# Mutating a nanobody against a bacterial glyoxalase family protein

A loop aspartate, able to form both salt bridges and hydrogen bonds, marked the binding site on the target, a bacterial glyoxalase family protein. Near it lay a hydrophobic patch and a stretch of accessible backbone. All structures and outcomes described here were computed, not measured.

Target sequence: MKIDHIALYVKDLEVSKAFYETSFGAKSNELYHNPKTDLHTYFLSFDSGARLEIMWRPNLSERLDKIMNEGLIHLAFSVGSKEAVDALTQKIVNEGYVCFSPPRTTGDGYYESVILDPDGNMVEITI

Starting nanobody: QVQLQESGGGLVQAGGSLRLSCAASGNTDSIYIVGWYRQAPGKEREFVAAIIGRSRLVYADSVKGRFTISRDNAKNTVYLQMNSLKPEDTAVYYCASNGGRYWGQGTQVTVSS

Modelled complex:
């Protein structure tokens, strides 16, 4: 078994698509539109591993944003090196995204940063 | 469709305070995240603080405890209260929304020793 994909509802589908394409090298399929529900989706593929599905539909509720909520907390991307972690984090900051935690070595020995995507989801950038 | 305008910059002595404002106009219902960034000459742009939704606050370590971000929804304005200013805080300060889709023009903050 493996994780095939993880899915997010997003506020603006094209904004989220562009974020993951420009920052993480995502490749998108064609837009899917379900005319019955008005659901719109993209699947975002990366060099390897699980895909990210981004979804939009009418009347989505605003998420109650606390960092320490139970549930899914973050996605993590392996970018290959400490230098790549530093460079990508700076690029994302230069583009006006939130840096929740700058690159650092964690207590359990990982080198990572945490940024927020356009919807405020935590995204780890790690080696 | 959204315009952001910073104000409140200026010259202040070390230890002083300034309050920056980021006023939003246009389709402000589309704004979810507002952040403050700064850039000193010859340096990379640095994240300072952000407000996400109505209440979630994020601060860079270098400003934590000295700066406070807040929002006045009636005025569509985000504030950055900067206390205990240091010469290292000298920079152009920018506000941005929706991950940099909308940027202000910047306001200069100069902290003299």
């Amino acid at each position: 078994m493996k994780i095939d994909h993880i899915a997010l509802y997003v506020k603006d589908l094209e904004v989220s698509k562009a974020f993951y394409e420009t920052s993480f090298g995502a490749k998108s399929n064609e837009l899917y539109h379900n005319p019955k529900t008005d659901l719109h989706t993209y699947f975002l593929s990366f060099d390897s591993g699980a895909r990210l599905e981004i979804m939009w539909r009418p009347n989505l509720s605003e998420r109650l944003d606390k960092i320490m909520n139970e549930g899914l907390i973050h996605l993590a991307f392996s970018v290959g090196s400490k230098e790549a972690v530093d460079a990508l984090t700076q690029k994302i900051v230069n583009e006006g995204y939130v840096c929740f935690s700058p690159p650092r070595t964690t207590g359990d020995g990982y080198y990572e940063s945490v940024i927020l995507d356009p919807d405020g989801n935590m995204v780890e950038i790690t080696i | 469709q959204v315009q952001l305008q910073e104000s409140g910059g200026g010259l202040v002595q070390a230890g002083g305070s300034l309050r920056l404002s980021c006023a939003a106009s246009g389709n402000t219902d589309s704004i979810y995240i507002v952040g403050w960034y700064r850039q000193a000459p010859g340096k990379e742009r640095e994240f300072v603080a952000a407000i996400i939704g109505r209440s979630r606050l994020v601060y860079a370590d270098s400003v934590k405890g000295r700066f406070t971000i807040s929002r006045d929804n009636a005025k569509n304005t985000v504030y950055l209260q900067m206390n205990s200013l240091k010469p290292e805080d000298t920079a152009v300060y920018y506000c941005a929304s929706n991950g940099g889709r909308y940027w202000g023009q910047g306001t200069q903050v100069t902290v003299s020793s």

That aspartate, target D65, initially formed a salt bridge with binder R56 in CDR2 and a hydrogen bond with binder Y32 in CDR1. Binder F47, A50 and V58 gathered around target V98. Every mutation was made in the binder, starting from the best design so far, called the parent.

## Y to K at position 32, I to P at 33, R to F at 56

With these mutations, predicted binding came out far weaker than for the parent. Binder Y32 had rested against target K11, E62 and D119, whereas K32 and P33 made no lasting contact. F56 lay against target I67 and F100 but could not replace the salt bridge.

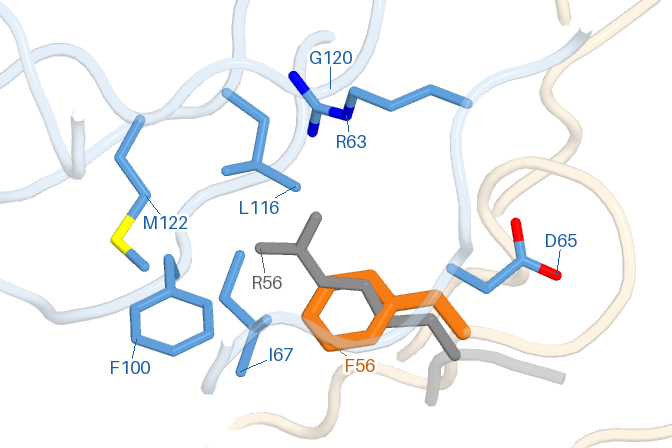
R to F at position 56 near target D65, I67 and F100, with the old side chain gray, the new one orange and target residues blue. Only one of the repeated predictions is pictured each time, with dashes for its possible hydrogen bonds; the description keeps to bonds found in a majority of the models.

## Y to G at position 32, I to V at 33, R to E at 101

This combination produced weaker predicted binding. G32 only grazed target K11, V33 remained peripheral, and the charge reversal at 101 removed a salt bridge to target D12. Losing either the ring or the bridge could have been responsible.

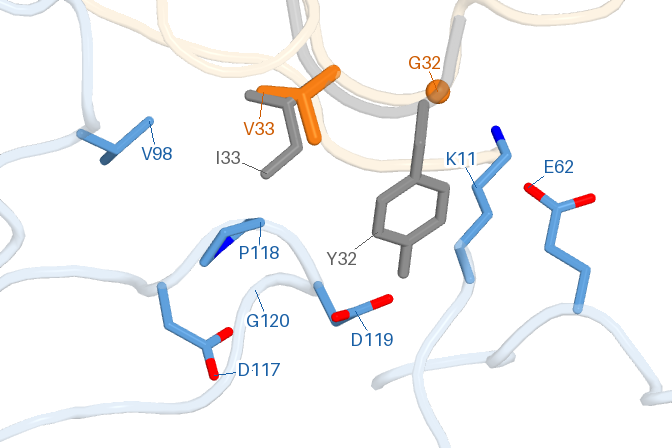
Y to G at position 32 and I to V at 33, near target K11 and P118.

## Y to F at position 32, V to I at 58, G to L at 100

Once these mutations were present, the binder's modelled hold loosened. F32 preserved the ring's packing but, lacking a hydroxyl, lost the bond to target D65. I58 touched target F100 but no longer V98, and L100 merely brushed target E95.

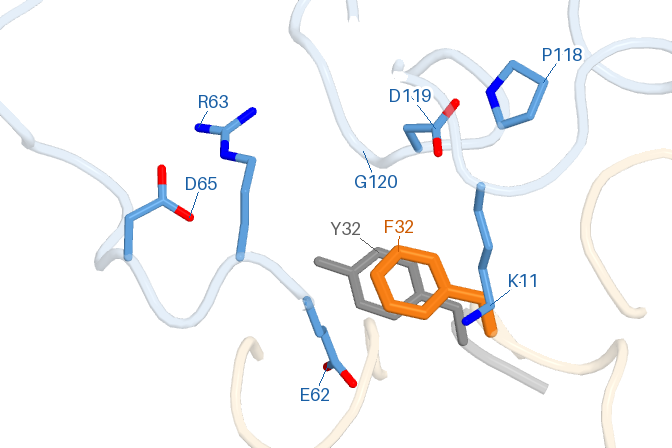
Y to F at position 32, near target K11, D65 and D119.

## Y to E at position 32, I to F at 52, R to F at 101

Introducing these mutations sharply decreased predicted affinity. No reliable complex emerged, so the new contacts were unknown. The replaced side chains had bonded to target D65 and D12 and packed against target L116.

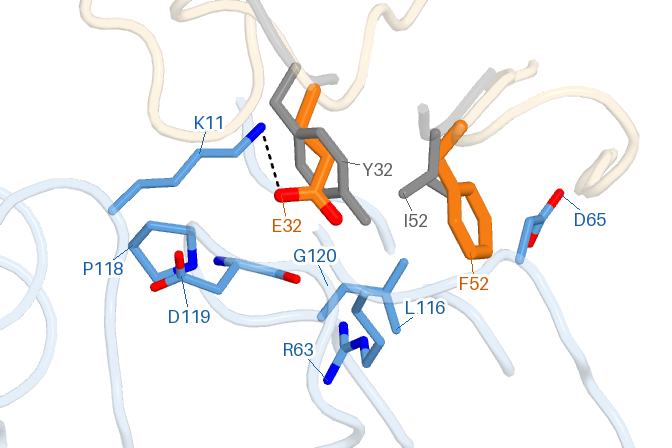
Y to E at position 32 and I to F at 52, near target D65 and L116.

## A to T at position 50, G to N at 99, G to A at 100

This variant showed a large loss in computed affinity and could not be placed with confidence. Binder A50 had sat against target V98, and both CDR3 glycines had skimmed target E95 and G96. Crowding was possible, but no contacts established it.

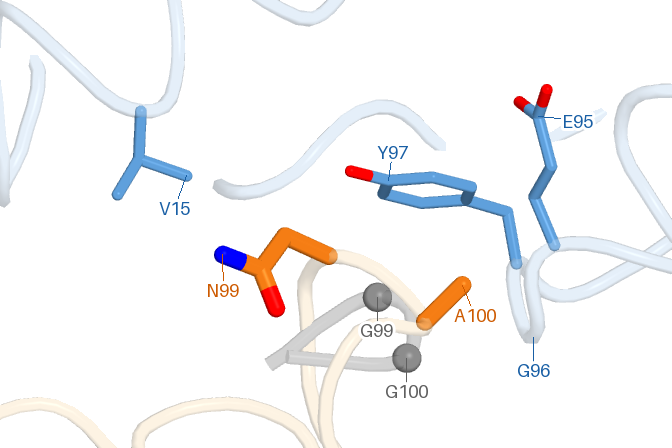
G to N at position 99 and G to A at 100, near target E95 and G96.

## G to H at position 53, R to Y at 56, G to L at 100

Under these mutations, predicted binding was worse. H53 gained a hydrogen bond to the backbone of target R63, while L100 added little. Y56 packed against target I67 and F100 but gave up bonds to target D65 and G120, perhaps outweighing the gain.

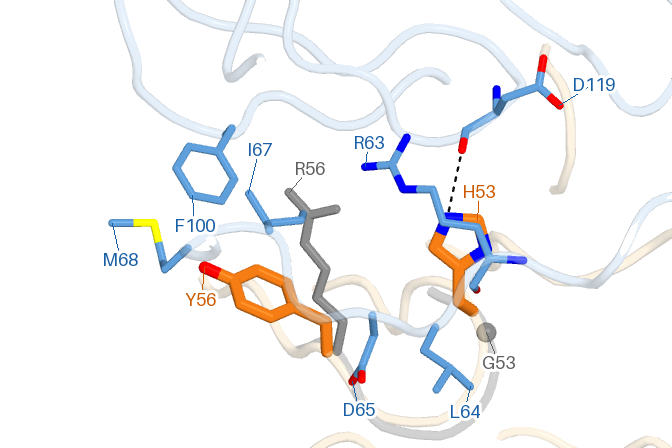
R to Y at position 56 and G to H at 53, near target R63 and I67.

## G to M at position 99

With methionine here, modelled binding came out weaker than for the parent. Where glycine had hardly touched, M99 reached target V15, Y97 and P118. However, binder Y37 lost its packing on target Y97, as did binder R45 on target N94, suggesting that the added bulk disturbed the framework's fit.

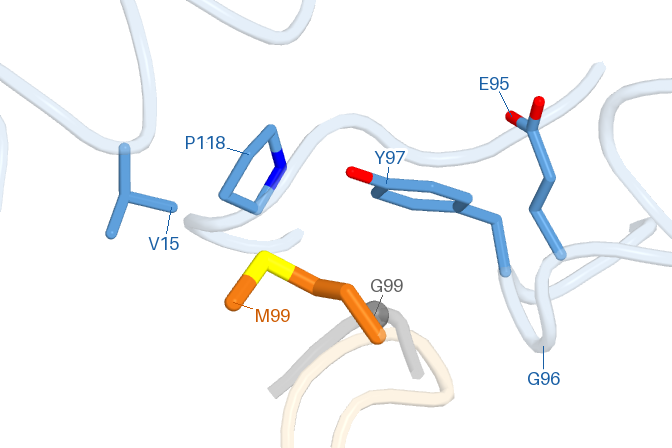
G to M at position 99, near target V15, Y97 and P118.

## Y to S at position 32, G to Y at 53, G to W at 99

What this set produced was weaker predicted binding. Y53 took over packing against target E62 and D119, and W99 met target Y97 and P118. The new rings apparently did not compensate for S32, which lost the bond to target D65, although bulk at 99 may itself have hurt.

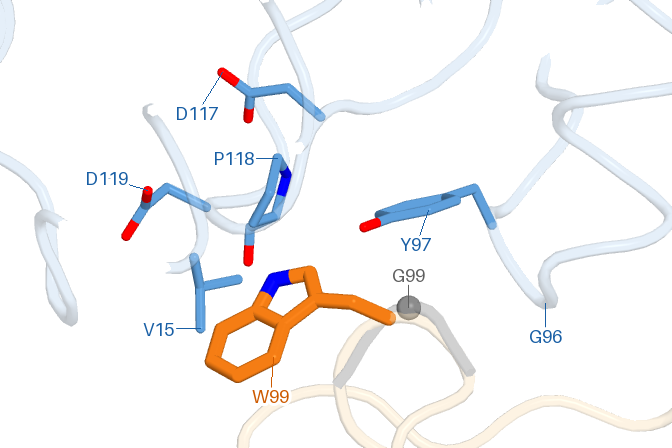
G to W at position 99, near target Y97 and P118.

## I to F at position 52, R to L at 56, G to D at 100

With all three present, the predicted hold loosened greatly, leaving no dependable pose to interpret. Leucine could not have reproduced the polar bonds of binder R56, and D100 may have been repelled by target E95.

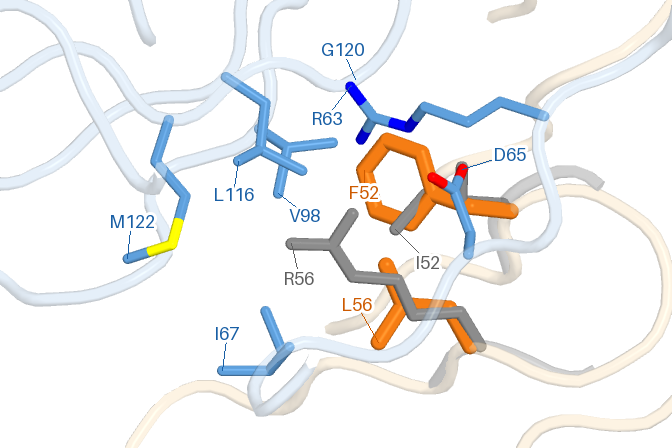
R to L at position 56 and I to F at 52, overlaid on the parent's pose near target D65 and L116.

## Y to W at position 32, I to K at 52, G to V at 99

Introducing this trio greatly decreased computed affinity, and the binder's placement became uncertain. One possible cause was the charge of K52, where isoleucine had met the hydrophobic target L116.

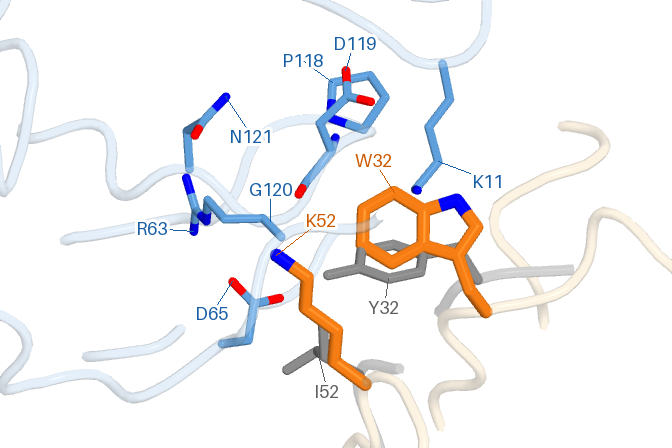
Y to W at position 32 and I to K at 52, overlaid on the parent's pose near target D65 and D119.

## I to L at position 52, R to F at 56, G to R at 99

The prediction for this variant was a large loss in affinity. L52 kept the contact with target L116, but F56 exchanged polar bonds for packing alone, against target I67 and M68. R99 reached target V15 and P118 while bringing its positive charge near target K11, probably unfavorably.

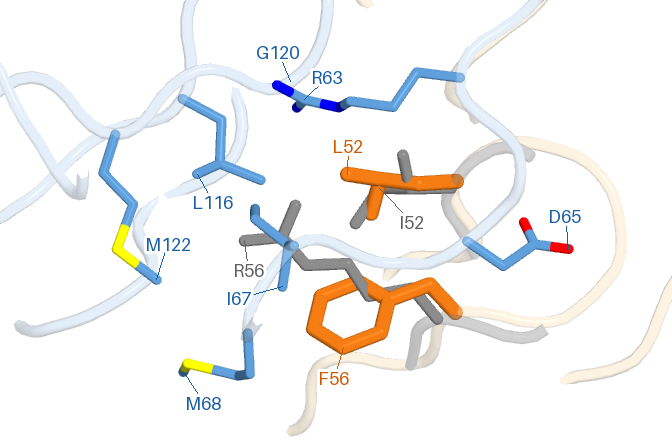
R to F at position 56 and I to L at 52, near target I67, M68 and L116.

## R to H at position 56, G to L at 99, G to T at 100

Under this combination, modelled binding was worse. H56 lay against target I67 and F100 without the salt bridge, while L99 and T100 made little or no contact. Gains and losses elsewhere, including binder V58 leaving target V98, obscured the cause.

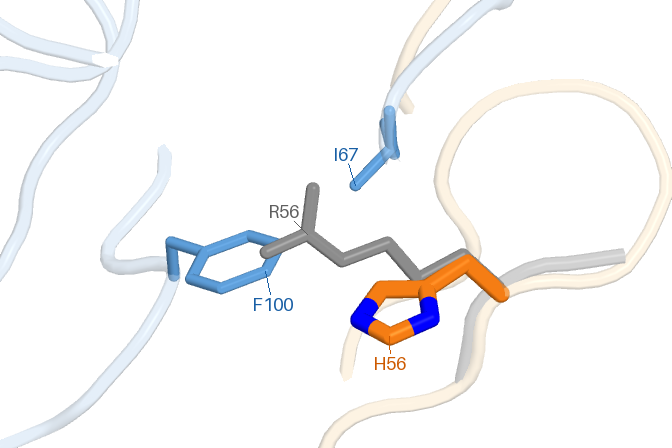
R to H at position 56, with the parent overlaid on the new pose near target I67 and F100.

## N to Q at position 98

With glutamine here, predicted binding came out stronger than for the parent. Neither amide contacted the target steadily in this comparison, so the contacts did not explain the gain. This variant became the parent.

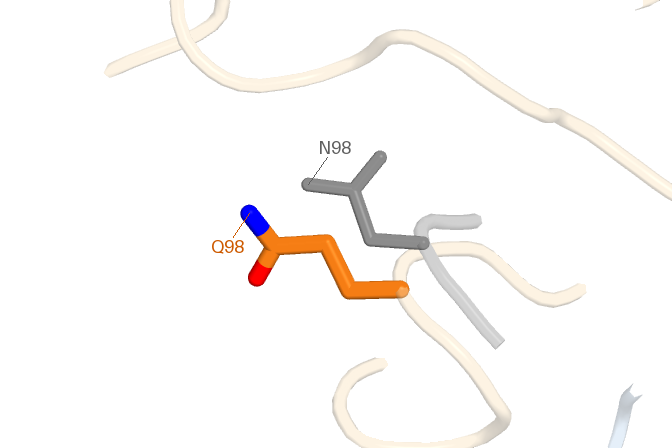
N to Q at position 98, with no target residue close enough to draw.

## Y to R at position 32, R to Q at 56, G to V at 100

Together these mutations produced tighter predicted binding. In the current parent, neither Y32 nor R56 still bonded to target D65. R32 now hydrogen-bonded to the backbone of target L64 and D119, despite the like charge of target R63. Neutral Q56 removed a similar charge pairing and swapped a backbone bond to target G120 for one to I67.

V100 kept glycine's backbone bond to target E95 and added packing, while binder G99 gained a backbone bond to target G96. Better backbone pairing plausibly helped, though no mutation was isolated. All three were carried forward.

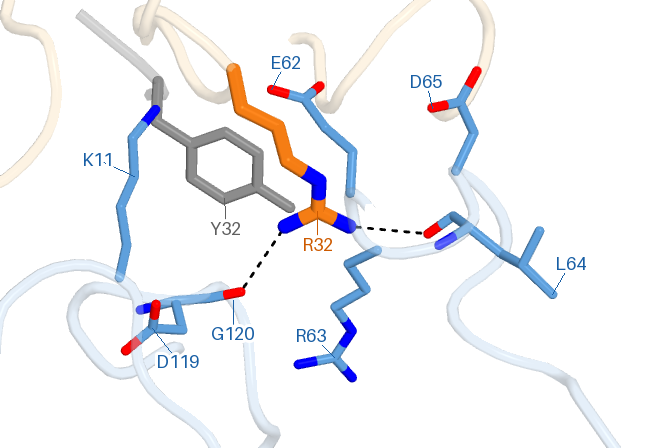
Y to R at position 32, near target R63, L64 and D119.

## V to H at position 100

Once histidine was present, the modelled hold loosened. Both contacts with target E95 disappeared, as did the bond between binder G99 and target G96. Valine, a β-branched residue, may have better supported the backbone shape needed for pairing.

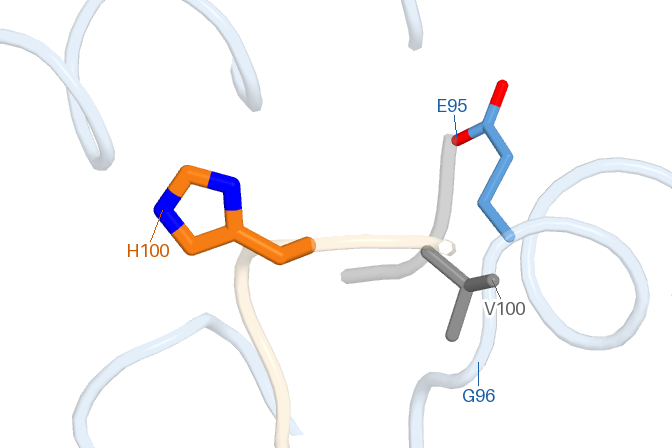
V to H at position 100, near target E95 and G96.

## I to F at position 33, R to G at 54, G to S at 99

Introducing these mutations decreased predicted affinity steeply. F33 gained packing against target Y97 and V98, but G54 lost a backbone bond to target D65. S99 bonded to target E95 and Y97 instead of G96, and binder R32 lost its bond to target D119, suggesting that the loops had shifted.

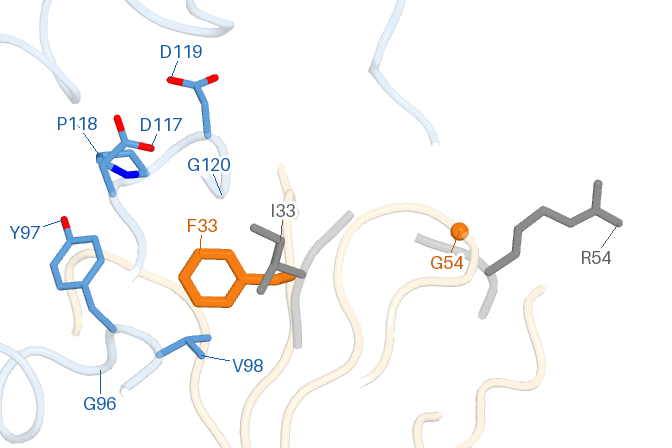
I to F at position 33 and R to G at 54, with target Y97, V98 and D119.

## I to A at position 52, V to F at 58, A to L at 96

This variant registered a large loss in computed affinity, with no trustworthy pose. Binder I52 had packed against target L116, and V58 against target V98 and F100. Shrinking one and enlarging the other may have spoiled that fit, as might the bulk of L96 near target G96.

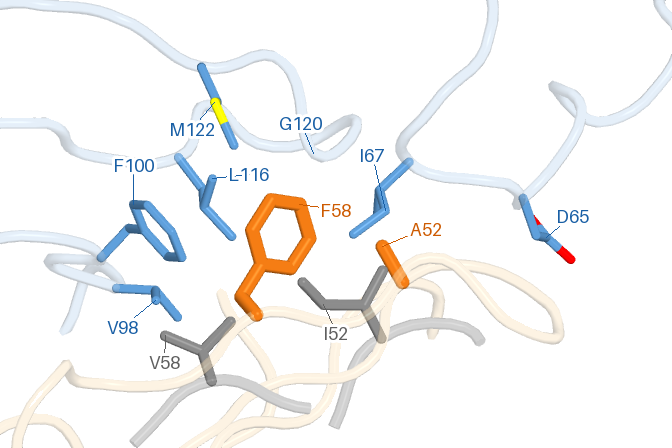
V to F at position 58 and I to A at 52, near target V98, F100 and L116.

## T to I at position 28, L to E at 57, V to I at 58

Under these mutations, predicted binding was better. Positions 28 and 57 had no stable contact before or after, and I58 retained valine's packing against target V98 and F100. The benefit may have been indirect, since binder S55 gained hydrogen bonds to target D65 and binder I52 moved from target L116 onto D65. All three were kept.

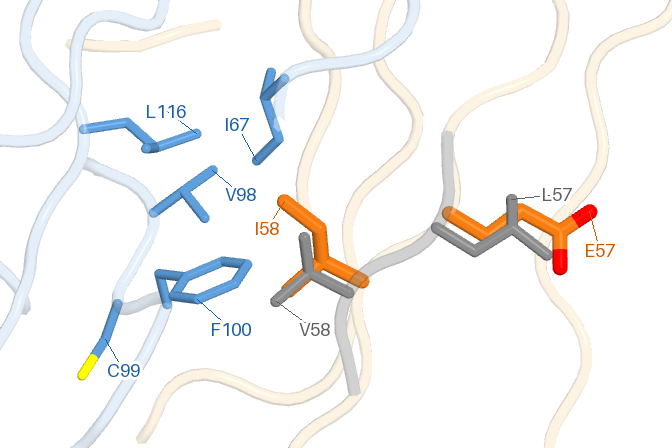
V to I at position 58 and L to E at 57, near target V98 and F100.

## The resulting design and the target's preferences

The best design carried I28, R32, Q56, E57, I58, Q98 and V100, and was predicted to bind far better than the starting nanobody.

Final sequence: QVQLQESGGGLVQAGGSLRLSCAASGNIDSIRIVGWYRQAPGKEREFVAAIIGRSQEIYADSVKGRFTISRDNAKNTVYLQMNSLKPEDTAVYYCASQGVRYWGQGTQVTVSS

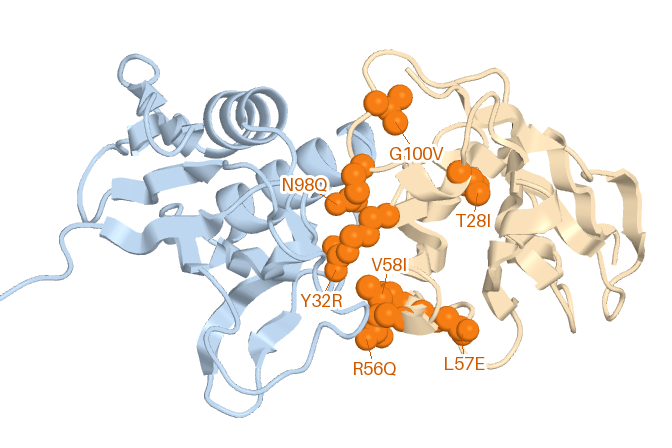
The final complex, with the target pale blue, the binder pale orange and mutated side chains as orange spheres.

The predictions favored hydrophobic cover for target V98, supplied by binder F47, A50 and I58, surrounded by hydrogen bonds to the target's backbone from R32, Y37, Q56 and W103. In the confidently modelled final complex, binder Q98 also bonded to the backbone of target V98, L116 and D117, while binder R54 and S55 engaged target D65.

They also favored isoleucine at binder position 52, with glycine at 99 and valine at 100 pairing along target E95 and G96. The clearest things to avoid were methionine at 99 and histidine at 100, each tested alone. Other replacements of G99, any tested replacement of I52, and aromatic or hydrophobic residues at 56 appeared only in combinations predicted to bind worse, so their individual costs remained uncertain.